Researcher: The target is a UPF0033 domain-containing protein: MATQILDCIGLKCPQPSLKVTILAAKMKPGDVLEVVADCATFEKDIREWCGRAKKTLLWVREEGAKTKRIQIKF

The starting antibody Fv, numbered sequentially along each chain, is: VH: QVQLVQSGAEVKKPGASVKVSCKGSGYNFENYNIHWVRQAPGQRLEWIGEITPLLAITKYNQKFKGRVTLTVDISASTAYMELSSLRSEDTAVYYCARRDVFIGLPIWGQGTLVTVSS VL: DVVMTQSPLSLPVTPGEPASISCRSSQSLRHSKNTYRLNWYLQKPGQSPQLLIYGGSNRFSGVPDRFSGSGSGTDFTLKISRVEAEDVGVYYCMQNLELPYTFGQGTKVEIK

Modeller: Every structure and binding effect discussed here is a computed prediction, not an experimental finding.

Researcher: What happens on changing heavy phenylalanine 102 to glutamine, in CDR-H3?

Modeller: The design scores far below the starting baseline. Heavy Phe102 rests against target Val36, Glu63 and Thr67, and a polar amide probably substitutes poorly for that broad ring. The variant has no reliably predicted binding arrangement, so its contacts are unknown.

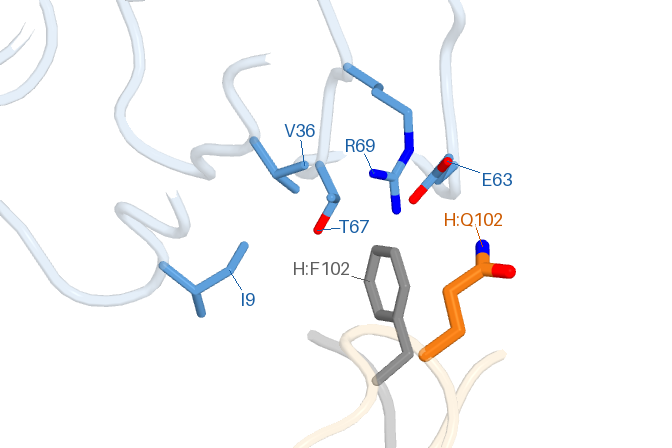
Heavy phenylalanine 102 (gray) to glutamine (orange), with target residues including Val36, Glu63 and Thr67 in blue. Dashes in these pictures mark polar contacts in a single prediction; only those that persist from model to model count as bonds in the text.

Researcher: What about heavy phenylalanine 102 to methionine, together with heavy isoleucine 57 to leucine in CDR-H2?

Modeller: Predicted affinity is lower. In the baseline, heavy Ile57 lies against target Leu11 and Gln15. Both replacements stay hydrophobic but change shape, which may spoil the fit. The new complex is uncertain, and neither replacement can be blamed alone.

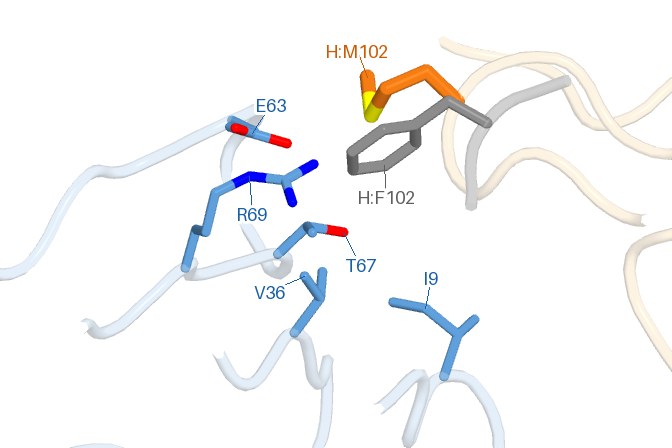
Heavy phenylalanine 102 to methionine, with target Val36, Glu63 and Thr67.

Researcher: And light serine 32 to glutamate, in CDR-L1?

Modeller: That is predicted to weaken binding. Light Ser32 only grazes target Gly64. A longer, negative side chain might crowd this loop or repel target Glu63, but the variant cannot be placed well enough to tell.

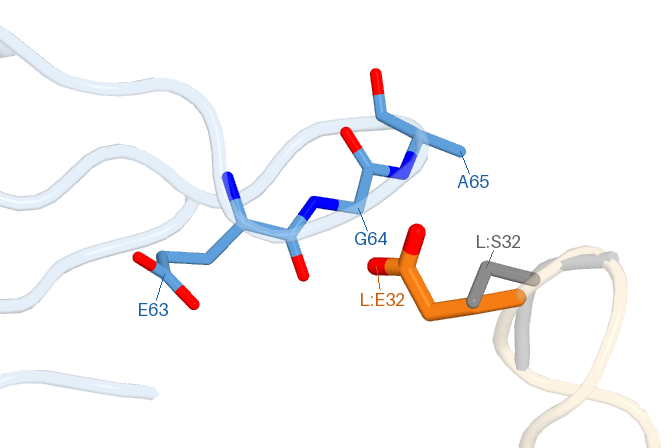
Light serine 32 to glutamate, overlaid on the baseline pose beside target Glu63, Gly64 and Ala65.

Researcher: How does heavy glutamate 30 to asparagine, in CDR-H1, fare?

Modeller: It scores below the baseline. Heavy Glu30 touches target Leu23 and forms a salt bridge with target Lys26. Asparagine is shorter and neutral, so it may give up those interactions with nothing in return, though its own contacts are unresolved.

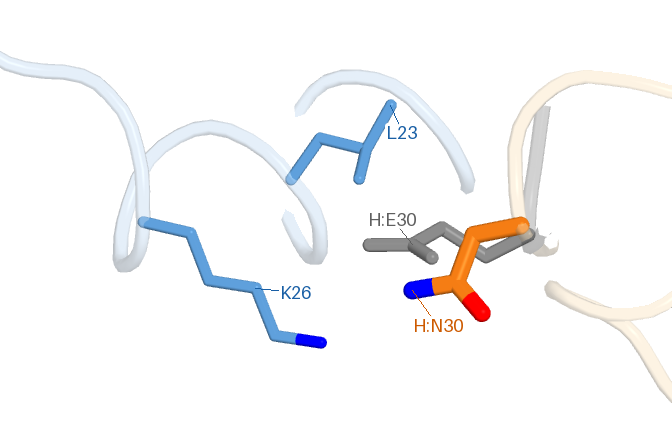
Heavy glutamate 30 to asparagine, overlaid on the baseline pose beside target Leu23 and Lys26.

Researcher: In the same loop, what does heavy asparagine 28 to glutamine do?

Modeller: Predicted affinity is about the same, and the baseline stays. Heavy Asn28 hydrogen-bonds to target Gln4, which the longer glutamine only brushes. Heavy Glu30 also loses its packing with target Leu23. Neither contact seems to contribute much here.

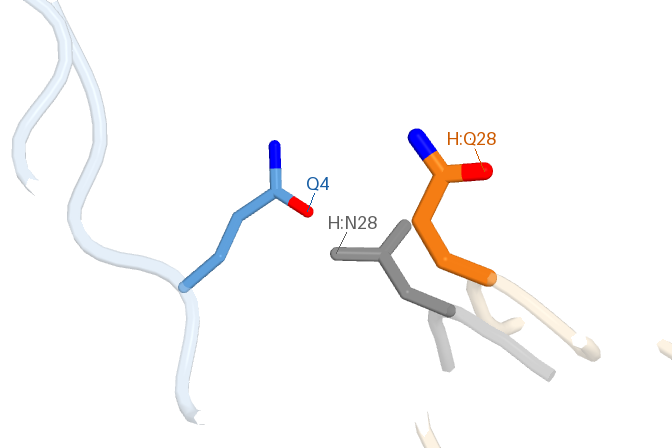
Heavy asparagine 28 to glutamine, with target Gln4.

Researcher: And heavy glutamate 30 to glutamine?

Modeller: This is predicted to destabilize the complex greatly. Glutamine keeps glutamate's length but lacks the charge that pairs with target Lys26, which may matter in this baseline. With no dependable structure, it is unclear why it fares worse than asparagine.

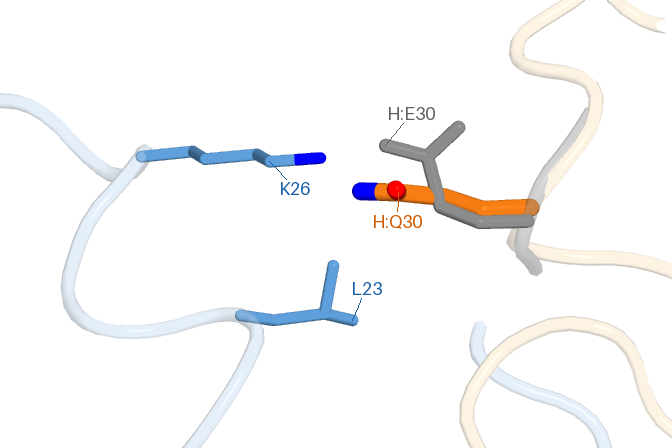
Heavy glutamate 30 to glutamine, overlaid on the baseline pose beside target Leu23 and Lys26.

Researcher: What comes of heavy valine 101 to proline, in CDR-H3?

Modeller: The modelled interface improves greatly, and this design becomes the baseline. Heavy Val101 lies against target Asp7 and Val36. Proline keeps both and adds target Ile5, although heavy Asn31 stops packing against that residue. The proline ring restricts the backbone, so it may also hold the loop in a shape that suits these target strands.

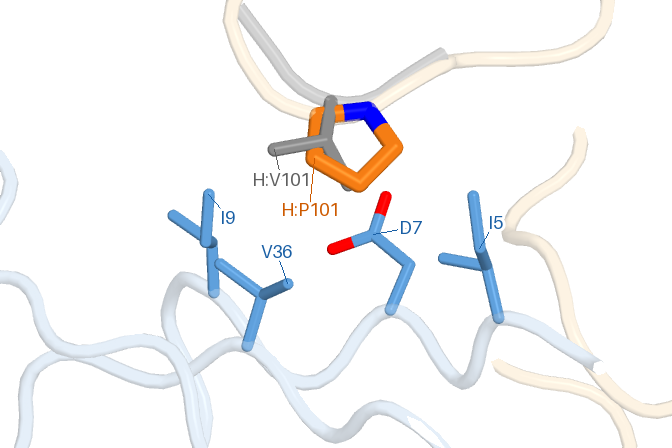
Heavy valine 101 to proline, with target Ile5, Asp7 and Val36.

Researcher: How about heavy threonine 52 to leucine with heavy leucine 54 to isoleucine, both in CDR-H2?

Modeller: The pair scores far below the baseline. Heavy Leu52 touches target Leu11 and Lys19, as threonine does. Heavy Ile54 keeps target Lys19 but trades Leu23 for Ile22, and heavy Leu55 loses target Gln15. The altered bulk and branching may unsettle the loop against the target helix, but the two effects cannot be separated.

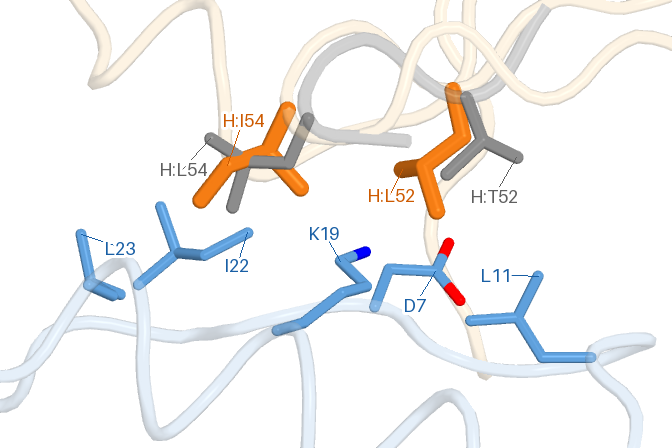
Heavy threonine 52 to leucine and leucine 54 to isoleucine, with target Leu11, Lys19, Ile22 and Leu23.

Researcher: What about heavy proline 101 to valine, plus light threonine 35 to asparagine in CDR-L1?

Modeller: Predicted affinity is much lower. Heavy Val101 retains target Asp7 and Val36 but loses Ile5, while neither residue at light position 35 makes steady contact with the target. That suggests losing proline matters, though an indirect effect from the light chain remains possible.

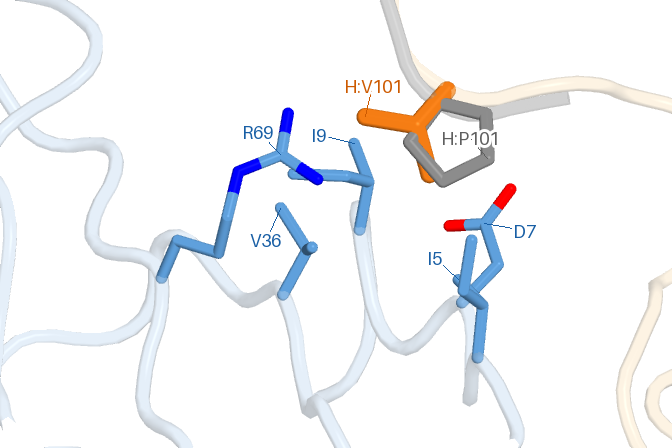
Heavy proline 101 to valine, with target Ile5, Asp7 and Val36.

Researcher: And heavy proline 101 to lysine?

Modeller: It is predicted to weaken binding sharply. Proline sits compactly against target Ile5, Asp7 and Val36. A long, flexible, charged side chain probably fits that spot badly, even with an aspartate nearby, but there is no trustworthy placement for this variant.

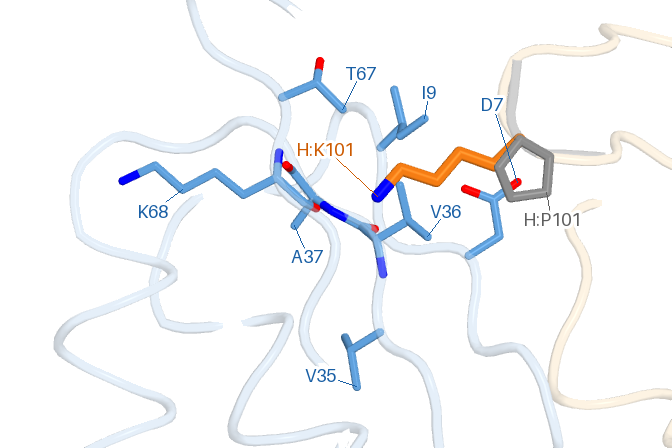
Heavy proline 101 to lysine, overlaid on the baseline pose beside target Asp7, Ile9 and Val36.

Researcher: What does heavy threonine 52 to aspartate do?

Modeller: It scores above the baseline and is carried forward with heavy Pro101. Threonine lies against target Leu11 and Lys19. Aspartate gives up Leu11 but stays against Lys19 and forms a salt bridge with it. That charge pairing plausibly outweighs the lost packing, which includes heavy Phe102 against target Thr67.

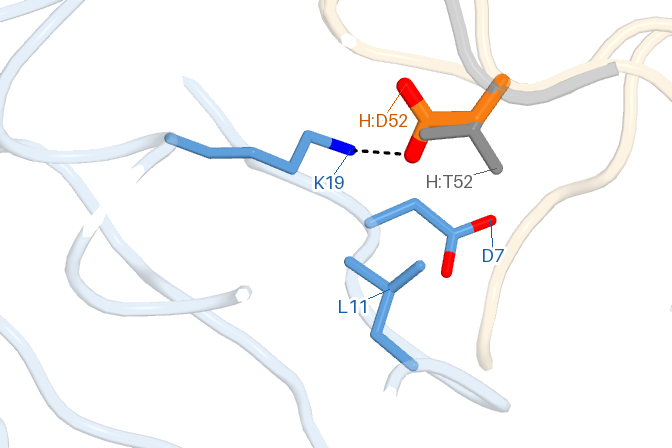
Heavy threonine 52 to aspartate, with target Leu11 and Lys19.

Researcher: In CDR-H1, how does heavy glutamate 30 to valine with heavy asparagine 33 to threonine compare?

Modeller: Together they are predicted to stabilize the complex, and both join the baseline. Heavy Val30 gives up the salt bridge to target Lys26 and only skims target Lys19 and Leu23. Heavy Thr33 hydrogen-bonds to target Asp7, which asparagine scarcely reaches, and heavy Ile57 regains packing with target Leu11 and Gln15. Those gains may offset the lost bridge, which is evidently dispensable in this combination, but neither replacement earns separate credit.

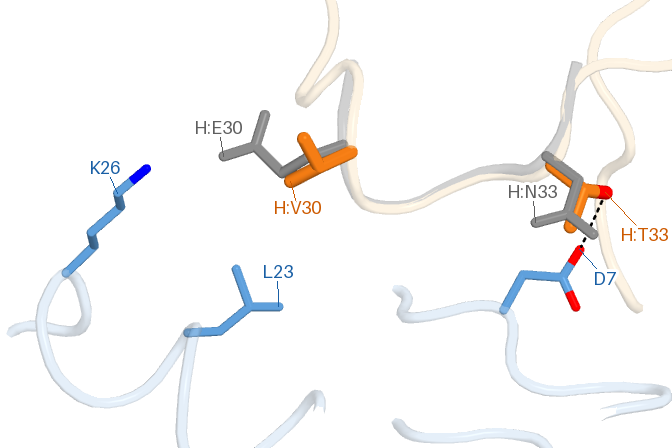
Heavy glutamate 30 to valine and asparagine 33 to threonine, with target Asp7, Leu23 and Lys26.

Researcher: What follows from heavy arginine 99 to valine, in CDR-H3?

Modeller: The modelled interface deteriorates severely. Heavy Arg99 forms a salt bridge with target Asp7, lies against target Ile9 and hydrogen-bonds to its backbone. Valine, short and uncharged, makes only glancing contact with Asp7. Heavy Ile57 also loses target Leu11, and heavy Pro101 loses target Ile5, so the disturbance seems to spread.

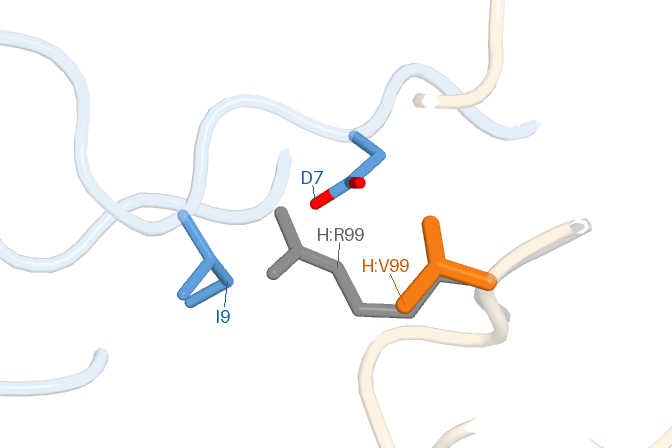
Heavy arginine 99 to valine, with target Asp7 and Ile9.

Researcher: And heavy arginine 99 to isoleucine?

Modeller: That design scores below the baseline. Isoleucine packs against target Asp7 but offers neither the salt bridge nor the backbone hydrogen bond, and heavy Pro101 again loses target Ile5. Its extra bulk may soften the loss compared with valine, without replacing arginine's charge and reach.

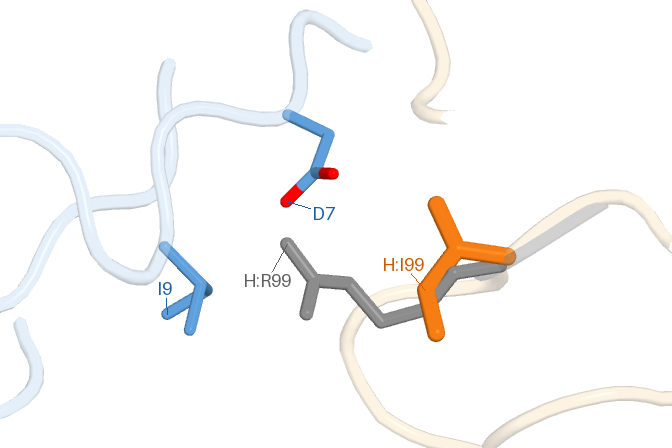
Heavy arginine 99 to isoleucine, with target Asp7 and Ile9.

Researcher: How does heavy aspartate 52 to methionine fare?

Modeller: Predicted affinity is far lower. Methionine settles against target Gly10 and Leu11, abandoning both the packing and the salt bridge with target Lys19. This position appears to gain more from pairing with that lysine than from hydrophobic contact nearby.

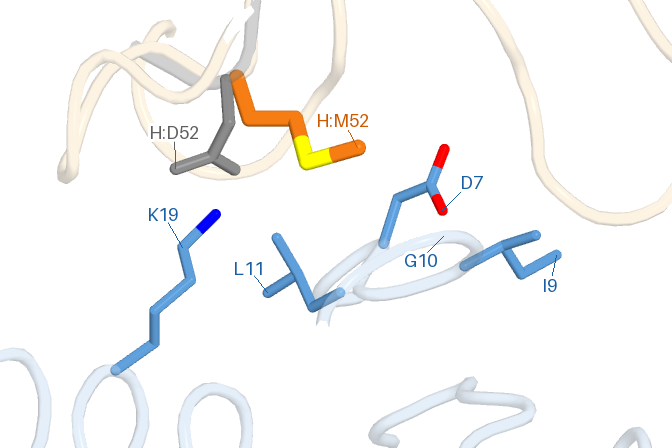
Heavy aspartate 52 to methionine, with target Gly10, Leu11 and Lys19.

Researcher: What about heavy proline 101 to valine on its own?

Modeller: The replacement is predicted to weaken binding. Valine again keeps target Asp7 and Val36 while losing Ile5, which supports a contribution from proline itself. The drop is smaller than with light Asn35 included, but the baselines differ, so the gap cannot be assigned to the light chain.

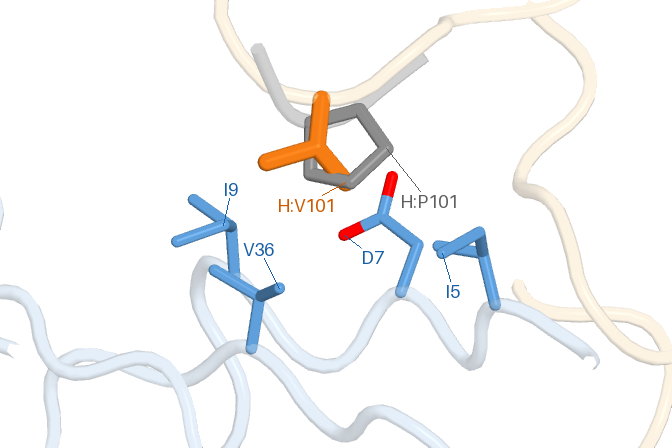
Heavy proline 101 to valine, with target Ile5, Asp7, Ile9 and Val36.

Researcher: And heavy tyrosine 32 to serine, in CDR-H1?

Modeller: It scores about level with the baseline, which keeps tyrosine. Heavy Tyr32 rests against target Ile5, whereas serine just brushes target Asp7. The ring may be expendable because heavy Pro101 and Phe102 also cover Ile5.

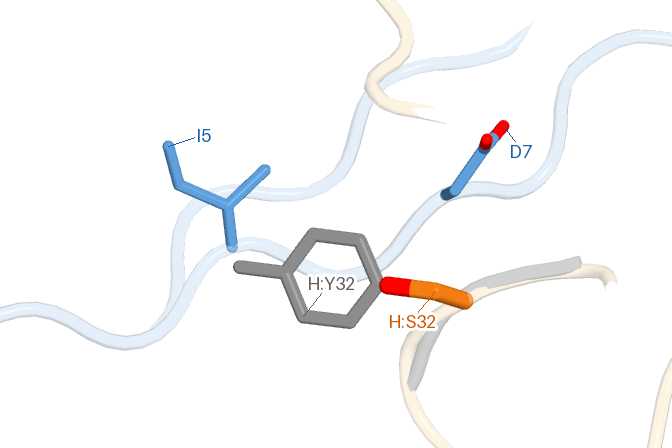
Heavy tyrosine 32 to serine, with target Ile5 and Asp7.

Researcher: Which design ranks highest overall?

Modeller: The one combining heavy glutamate 30 to valine, asparagine 33 to threonine, threonine 52 to aspartate and valine 101 to proline, with the light chain unchanged. Its predicted affinity is far higher than the start's, and its interface is modelled with confidence.

Its sequence is: VH: QVQLVQSGAEVKKPGASVKVSCKGSGYNFVNYTIHWVRQAPGQRLEWIGEIDPLLAITKYNQKFKGRVTLTVDISASTAYMELSSLRSEDTAVYYCARRDPFIGLPIWGQGTLVTVSS VL: DVVMTQSPLSLPVTPGEPASISCRSSQSLRHSKNTYRLNWYLQKPGQSPQLLIYGGSNRFSGVPDRFSGSGSGTDFTLKISRVEAEDVGVYYCMQNLELPYTFGQGTKVEIK

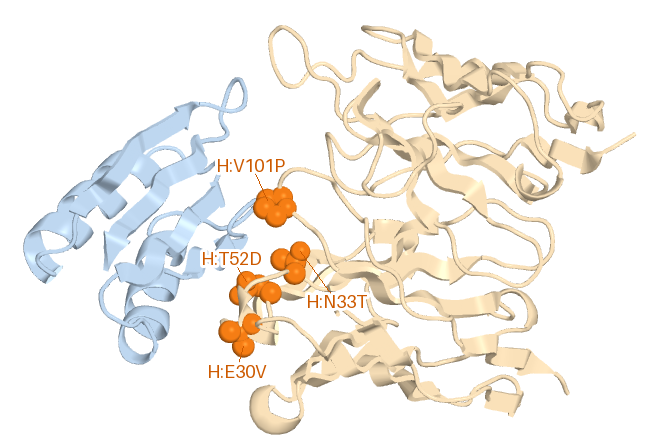
The whole final complex, with the target pale blue, the binder pale orange and side chains that differ from the start as orange spheres.

Researcher: What does this target want from a binder?

Modeller: The predictions favor two charge pairs: heavy Arg99 with target Asp7, and heavy Asp52 with target Lys19. Over target Ile5 and Val36, they favor compact, rigid heavy Pro101 beside aromatic heavy Phe102. Heavy Thr33, a small hydrogen-bonding partner for target Asp7, is supported only together with heavy Val30.

Other modelled contacts are not tested singly. Hydrophobic heavy Leu54, Leu55 and Ile57 cover target Leu11 and the helix face from Gln15 to Leu23. Heavy Asn31 hydrogen-bonds along the target strand from Gln4 to Asp7, heavy Lys59 to the backbone of target Gly10, and light His31 to target Thr67 and the Glu63 backbone.

The predictions argue against hydrophobic substitutes for either charged anchor, valine or lysine at heavy 101, glutamine at heavy 102 and glutamate at light 32, and against simply swapping heavy Glu30 for an amide. Heavy positions 28 and 32 look more forgiving, accepting glutamine and serine respectively with little change in predicted affinity.